Student: What is the target, and where does the binder sit on it?

Tutor: It is 7,8-dihydroneopterin aldolase, a folate biosynthesis enzyme, from Flavobacteriaceae. The binder, a nanobody, is modelled against a helical stretch and the neighbouring strands and loops. Every structure and outcome here is a computational estimate, with no measurement behind it.

Student: The target sequence is: MGKIILKNVRCYSFHGCLKEESIVGSDYLVNLKVWGDLKKSASSDELADTIDYVLLNHIIKTEMSKPSKLLETVAQRINEKIFQKEPRVTKSVVTITKVCPPINGDVEGVSVKLKKKRDSKF

The starting nanobody, numbered sequentially along its chain, is: EVQLVESGGGVVQPGGSLRLSCAASGFSIRNAVMAWYRQAAGIERELIASIRARSPTGYVDSVKGRFTISRDNSENTMYLQMNSLRAEDTGLYYCARINTSVYDADYWGQGTLVTVSS

Backbone model:
């Protein structure tokens, strides 16, 4: 059982409940951890045998480009797409951070973290 | 002194086009978040488009595909290209600088009138 980590994927997106957020947009950081069996790819050295982090990055970029009011809605979509497109993933944890949120405070970021496990497949 | 001066408003038929300009002075627009608002009679000002450095432009749904916000940093000027104009686009158009800590404008222009009528 191994883990692939995408660290601080930078996205500019238009999420949020404020009308102004949907027009002005915000900077986001997406952190993703996925778990799966990497033993086969470690032995074979074949791209086809591994969990493709280029695919993972593409999923993040694509789902972040679709505005939502709530960040957990986007996080859920990211987790669902990962499980749909990469059957080898057994667990996925996504954290979405809105950088410098418009909450009239000295706050560096607001984060939502969602975890998804693949149900018993046997 | 910060000043924002709009120009380019006028009367146009439905389906027509106009290009609005916003000349800024007293600050550089290069790193600012700049926006266009519009105000129809009896309605609150509505944020319709925004632009900032190295980020995608944003639009309210009612103008997407018809309006294009842009800027020229060397002229310190922001623009709004308005195509396929409709009667409901009639109103005063204001340029503004946005304070992103609260997503509210801290400076406004005087407004330029756009009238879409046959």
């Amino acid at each position: 059982m191994g883990k692939i980590i995408l660290k601080n994927v930078r996205c500019y997106s238009f999420h949020g409940c404020l009308k102004e957020e949907s027009i002005v947009g915000s900077d986001y950081l997406v952190n993703l951890k996925v778990w799966g069996d990497l033993k086969k790819s470690a032995s074979s050295d074949e791209l086809a045998d591994t969990i493709d982090y280029v695919l993972l990055n593409h999923i993040i970029k694509t789902e972040m480009s679709k505005p939502s009011k709530l960040l957990e809605t986007v996080a859920q979509r990211i987790n669902e797409k990962i499980f749909q497109k990469e059957p080898r993933v057994t667990k996925s944890v996504v954290t979405i951070t809105k950088v410098c949120p418009p909450i009239n405070g000295d706050v560096e970021g607001v984060s939502v973290k969602l975890k998804k496990k693949r149900d018993s497949k046997f | 002194e910060v000043q924002l001066v709009e120009s380019g408003g006028g009367v146009v038929q439905p389906g027509g086009s106009l290009r609005l300009s916003c000349a800024a002075s007293g600050f550089s627009i290069r790193n600012a978040v700049m926006a266009w608002y519009r105000q129809a009679a009896g309605i609150e000002r509505e944020l319709i488009a925004s632009i900032r450095a190295r980020s995608p432009t944003g639009y309210v749904d009612s103008v997407k595909g018809r309006f294009t916000i842009s800027r020229d940093n060397s002229e310190n000027t922001m623009y709004l290209q308005m195509n396929s104009l409709r009667a409901e686009d009639t109103g005063l158009y204001y340029c503004a600088r946005i304070n992103t800590s609260v997503y509210d404008a801290d400076y406004w222009g005087q407004g330029t009138l756009v009238t879409v009528s046959s």

With that as the parent sequence, what does T100F in CDR3 do?

Tutor: It comes out level in the prediction, so T100 stays. Threonine only grazes target P102, whereas phenylalanine lies against target V24 and G25. Binder R52 also trades its hydrogen bond to target Y12 for a salt bridge with D27, so gains and losses may cancel.

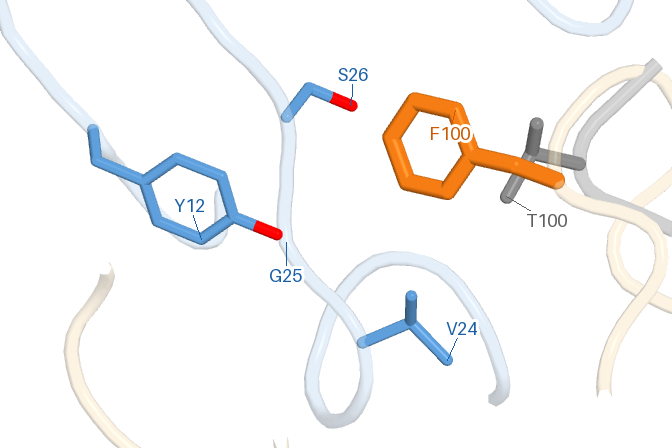
T100F beside target Y12, V24, G25 and S26, with the old side chain gray, the new one orange and target residues blue. Each close-up shows one of several predicted models, with close polar atoms joined by dashes; the discussion ignores those that don't recur across predictions.

Student: What about Y103R, in the same loop?

Tutor: The modelled interaction gets weaker. Binder Y103 nestles among target E20, E21, V24 and P102, hydrogen bonding to S26 and the G25 backbone. The arginine variant cannot be placed reliably. Despite the nearby glutamates, a flexible, charged chain seems a poor substitute for the ring.

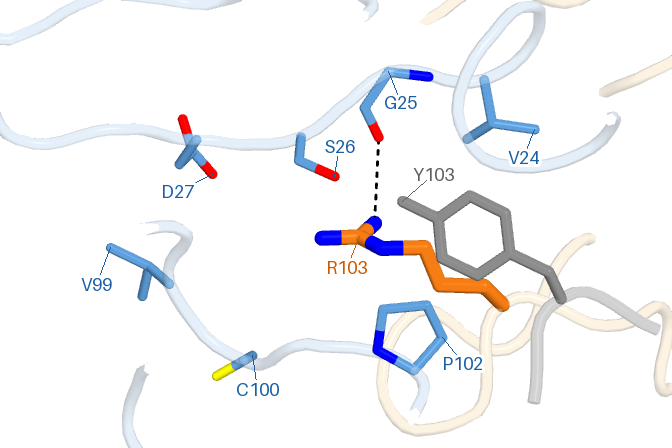
Y103R with target V24, G25, S26, D27 and P102.

Student: And S101M?

Tutor: The prediction hardly moves, and the change is dropped. Binder S101 skims target P102, I103 and N104. Methionine forms a backbone-to-backbone hydrogen bond with N104 and rests against G105, without evident benefit.

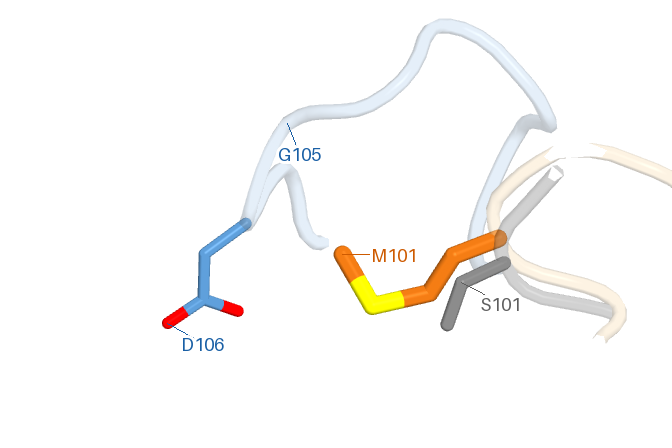
S101M near target G105 and D106.

Student: How does S55R/Y59D in CDR2 fare?

Tutor: It comes out far behind in the prediction. In the parent sequence, S55 leans on target Y12 and Y59 brushes target I23. The variant has no dependable placement, and the effects of its new charges cannot be separated.

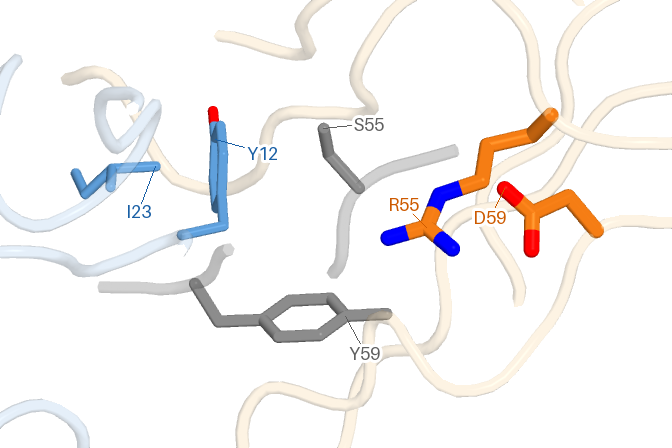
S55R/Y59D laid onto the parent's pose, with target Y12 and I23.

Student: And Y59W/Y103H?

Tutor: The modelled interaction gets much weaker, with no clear binding arrangement. Histidine is smaller and more polar than tyrosine and may fill the space by target V24 and P102 poorly, but the bulky tryptophan near target I23 could also contribute.

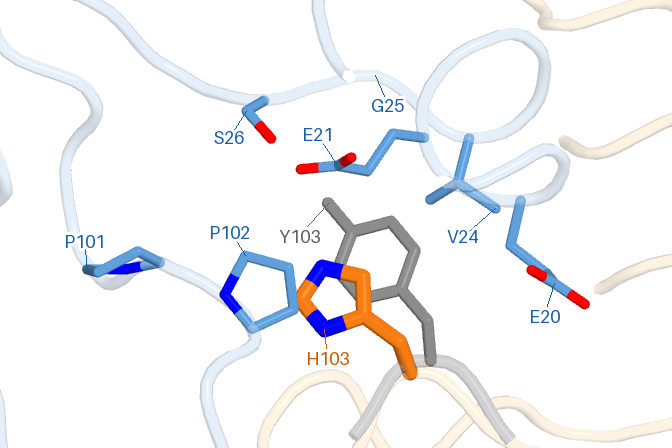
Y103H laid onto the parent's pose, with target E20, E21, V24 and P102.

Student: What does Y103S do alone?

Tutor: It falls far behind in the prediction, and its position on the target is uncertain. Serine keeps a hydroxyl but presumably can neither reach target G25 and S26 nor cover the surface the ring occupies.

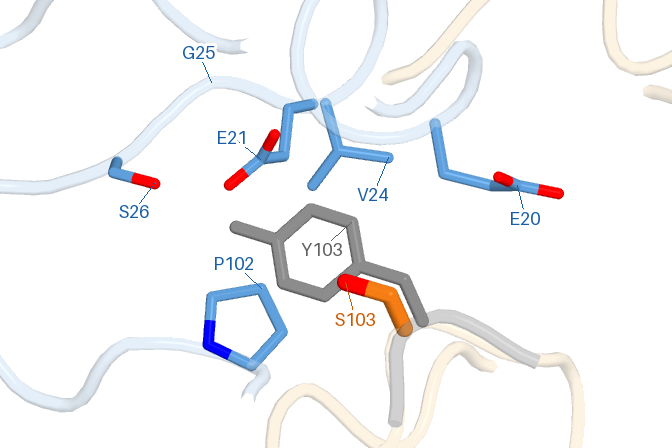
Y103S among target E20, E21, V24, G25, S26 and P102.

Student: And Y103F?

Tutor: That is roughly a tie in the prediction. Phenylalanine loses the hydrogen bonds but keeps the contacts with target E20, E21, V24 and P102 and adds L18, while binder P56 loses touch with target F14. The ring therefore appears to matter more than the hydroxyl. The parent sequence keeps Y103.

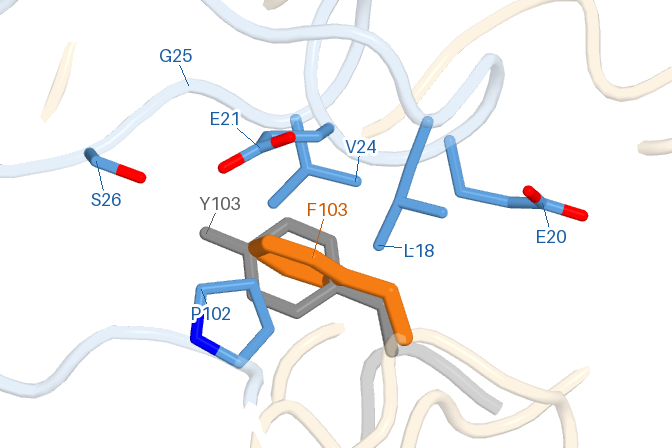
Y103F among target L18, E20, E21, V24 and P102.

Student: What happens with Y59N?

Tutor: The modelled interaction weakens. Binder Y59 has only a glancing contact with target I23, and the variant cannot be positioned with confidence, so the contacts leave this unexplained. Tyrosine may help support the nanobody's own structure.

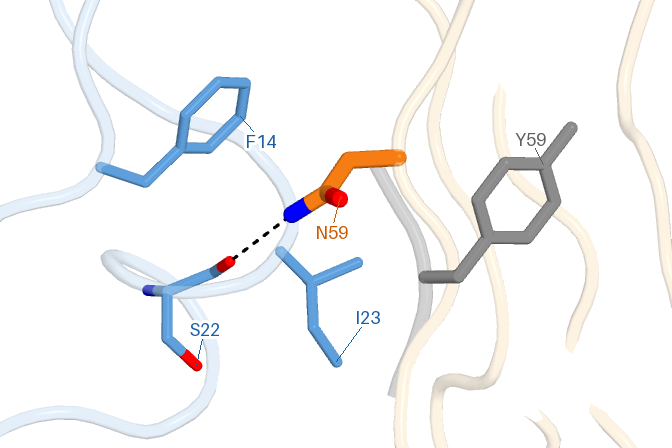
Y59N near target F14, S22 and I23.

Student: And its neighbour, G58T?

Tutor: It lands far behind in the prediction, without a trustworthy pose. Binder G58 lies just within reach of target F14 and I23. Threonine may crowd them, or disfavor a backbone shape that glycine allows.

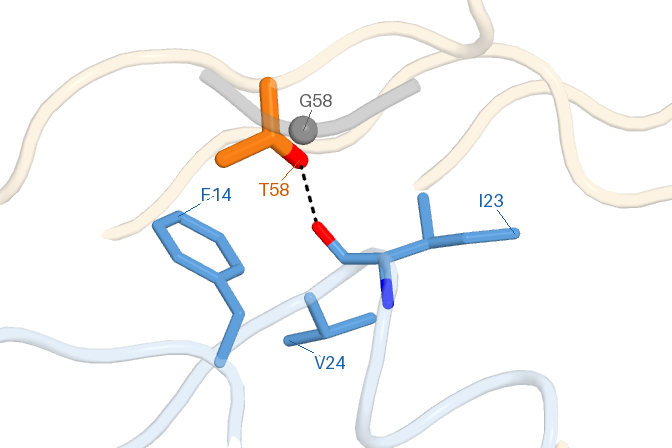
G58T near target F14, I23 and V24.

Student: What about P56I, also in CDR2?

Tutor: It comes out ahead in the prediction and becomes the parent sequence. Proline touches target Y12 and F14, while isoleucine touches only Y12. Binder S55 loses its Y12 contact, but binder R54 gains a salt bridge with target D27. Releasing proline's backbone constraint may let the loop bring those charges together.

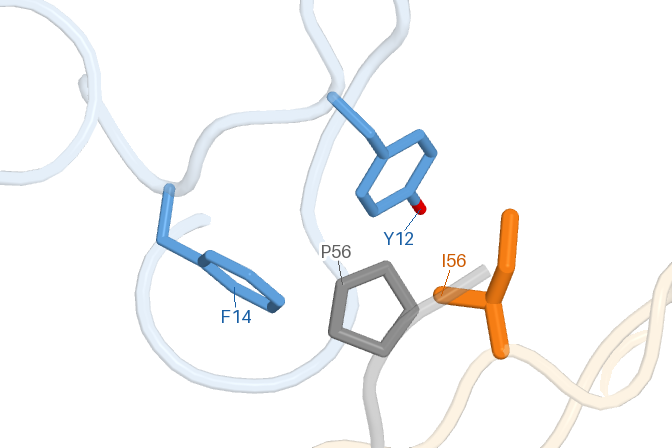
P56I beside target Y12 and F14.

Student: From that parent sequence, what does R54N do?

Tutor: The modelled interaction gets weaker. The salt bridge to target D27 disappears, and the shorter, neutral asparagine finds no lasting contact.

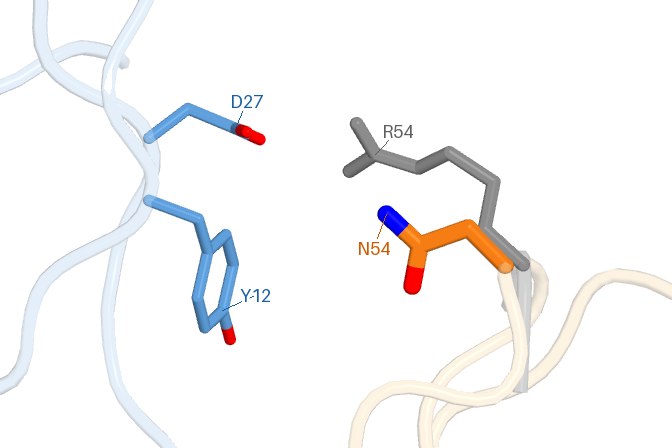
R54N with target Y12 and D27.

Student: And R54K?

Tutor: It too comes out behind in the prediction. Lysine keeps the charge yet holds no consistent contact with the target. Pairing with D27 probably depends on arginine's longer reach and broad guanidinium group, and R54 stays.

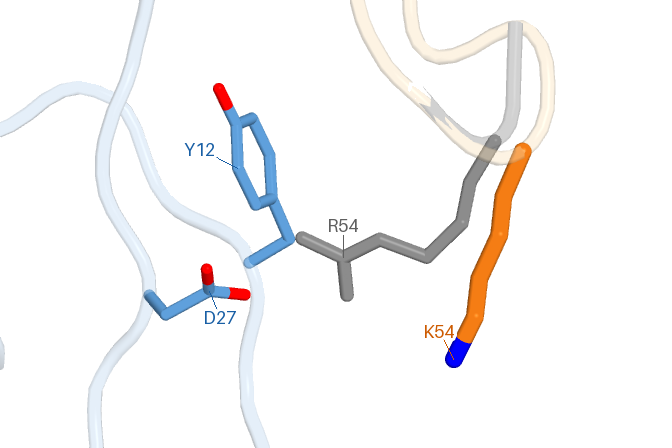
R54K with target Y12 and D27.

Student: Back in CDR3, how does S101Q do?

Tutor: The modelled interaction is essentially unchanged, so serine remains. In this parent sequence, S101 already has a backbone hydrogen bond to target N104, and glutamine extends the pairing to I103. These bonds join main chains, so the longer side chain may add little.

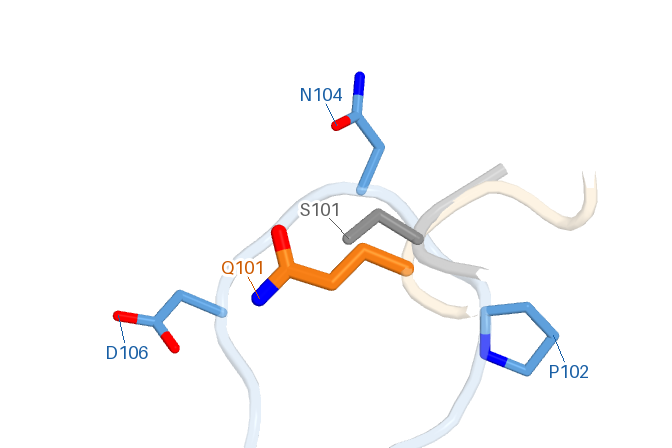
S101Q near target P102, N104 and D106.

Student: What about R52V/Y103S?

Tutor: It trails far behind in the prediction, with no reliable placement. It removes both the arginine that lies against and hydrogen bonds to target Y12, and the ring beside target V24 and P102. Y103S is already damaging alone, so the cost of R52V is unknown.

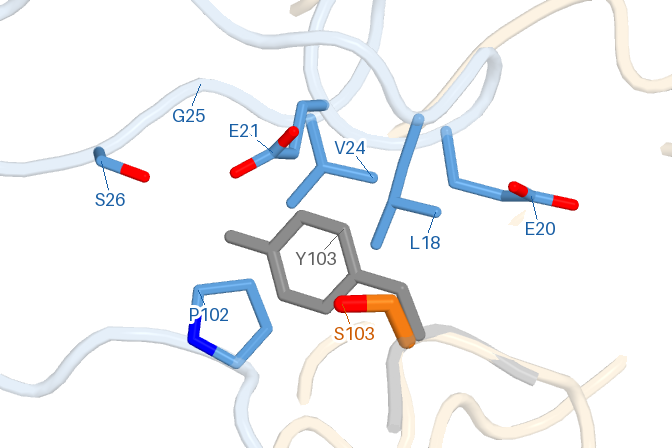
Y103S laid onto the parent's pose, with target L18, E20, E21, V24 and P102.

Student: And I29F/D104V, in CDR1 and CDR3?

Tutor: The modelled interaction gets stronger, and both changes join the parent sequence. Neither position is in steady contact with the target, before or after, but binder R52 gains a hydrogen bond to the backbone of target G25. An indirect effect on loop shape is plausible, though neither change can be credited alone.

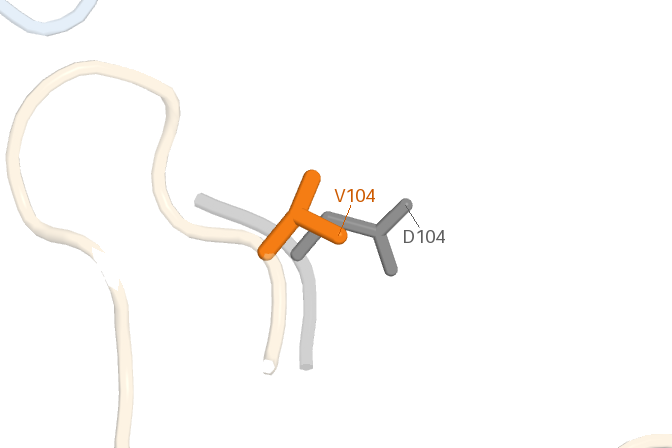
D104V, with no target residue close enough to be drawn.

Student: What does S50L/T57Y in CDR2 do?

Tutor: It comes out far behind in the prediction and is not kept. Binder S50 hydrogen bonds to the backbone of target I23 and sits against V24, while binder T57 grazes target F14. The variant's pose is uncertain. Leucine lacks the hydroxyl, and either larger side chain might crowd the interface.

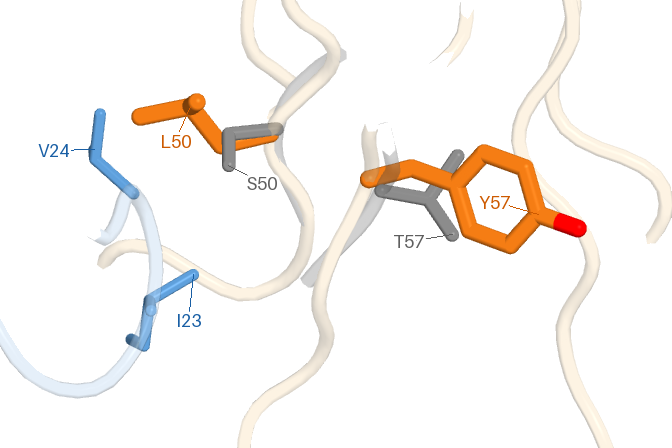
S50L/T57Y laid onto the parent's pose, with target I23 and V24.

Student: And S101I?

Tutor: The modelled interaction becomes much weaker. Binder S101 now pairs its backbone with target I103 and N104, whereas the variant has no convincing placement. Methionine and glutamine are tolerated, albeit in earlier parent sequences, so size alone is an unlikely cause. Isoleucine's branch next to the backbone may disturb the pairing.

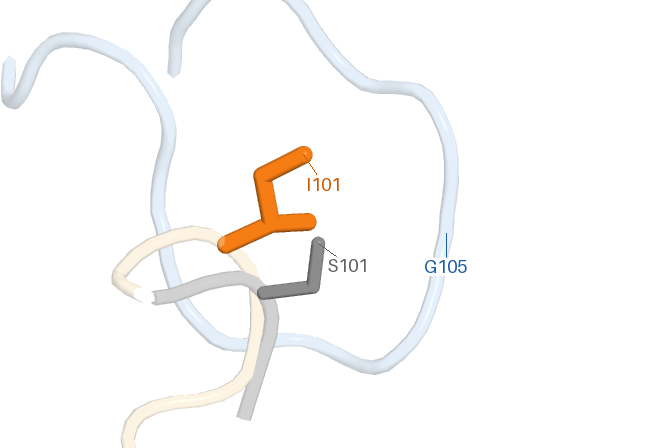
S101I near target G105.

Student: How about V102T?

Tutor: It comes out ahead in the prediction and is carried forward. Both side chains rest against target N104, so the contacts show no clear cause. Threonine has nearly valine's shape, and its hydroxyl may better suit that polar neighbour.

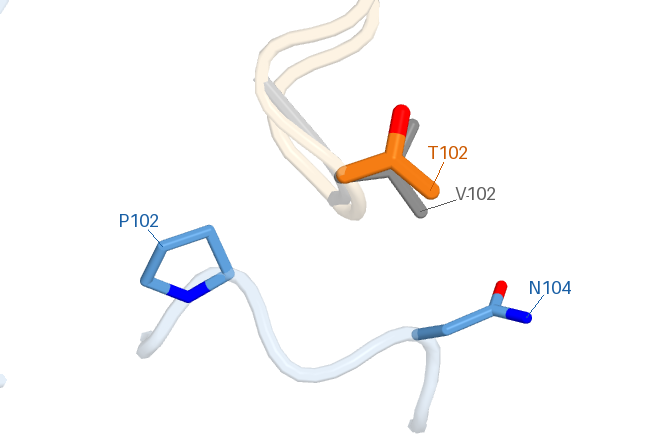
V102T beside target P102 and N104.

Student: Which design is best overall?

Tutor: The one carrying I29F/P56I/V102T/D104V. It comes out far ahead of the start in the prediction, with moderate confidence in its modelled interface. Its sequence is: EVQLVESGGGVVQPGGSLRLSCAASGFSFRNAVMAWYRQAAGIERELIASIRARSITGYVDSVKGRFTISRDNSENTMYLQMNSLRAEDTGLYYCARINTSTYVADYWGQGTLVTVSS

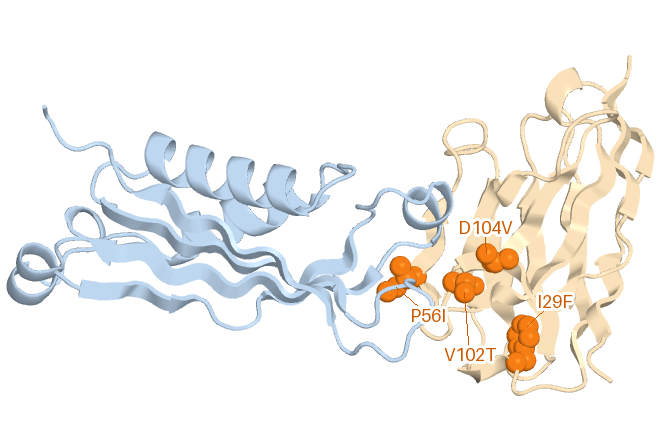
The whole final complex, with the target pale blue, the binder pale orange and side chains that differ from the start as orange spheres.

Student: So what does this target want from a binder?

Tutor: In CDR3, the predictions favor tyrosine or phenylalanine at 103, set among target E20, E21, V24 and P102. They favor threonine over valine at 102, and accept serine, methionine or glutamine at 101, where the backbone pairs with the target loop around N104.

In CDR2, they favor arginine at 54 for target D27, and isoleucine over proline at 56 beside target Y12. Binder R52 and S50 supply hydrogen bonds, and framework L47 and V60 cover target I23, though none of these is varied alone. Away from the interface, binder F29 and V104 are favored as a pair.

The predictions argue against losing the ring at 103, replacing R54 even with lysine, and placing isoleucine at 101, threonine at 58 or asparagine at 59. They also disfavor enlarging 50 and 57 together, or adding charges through S55R/Y59D.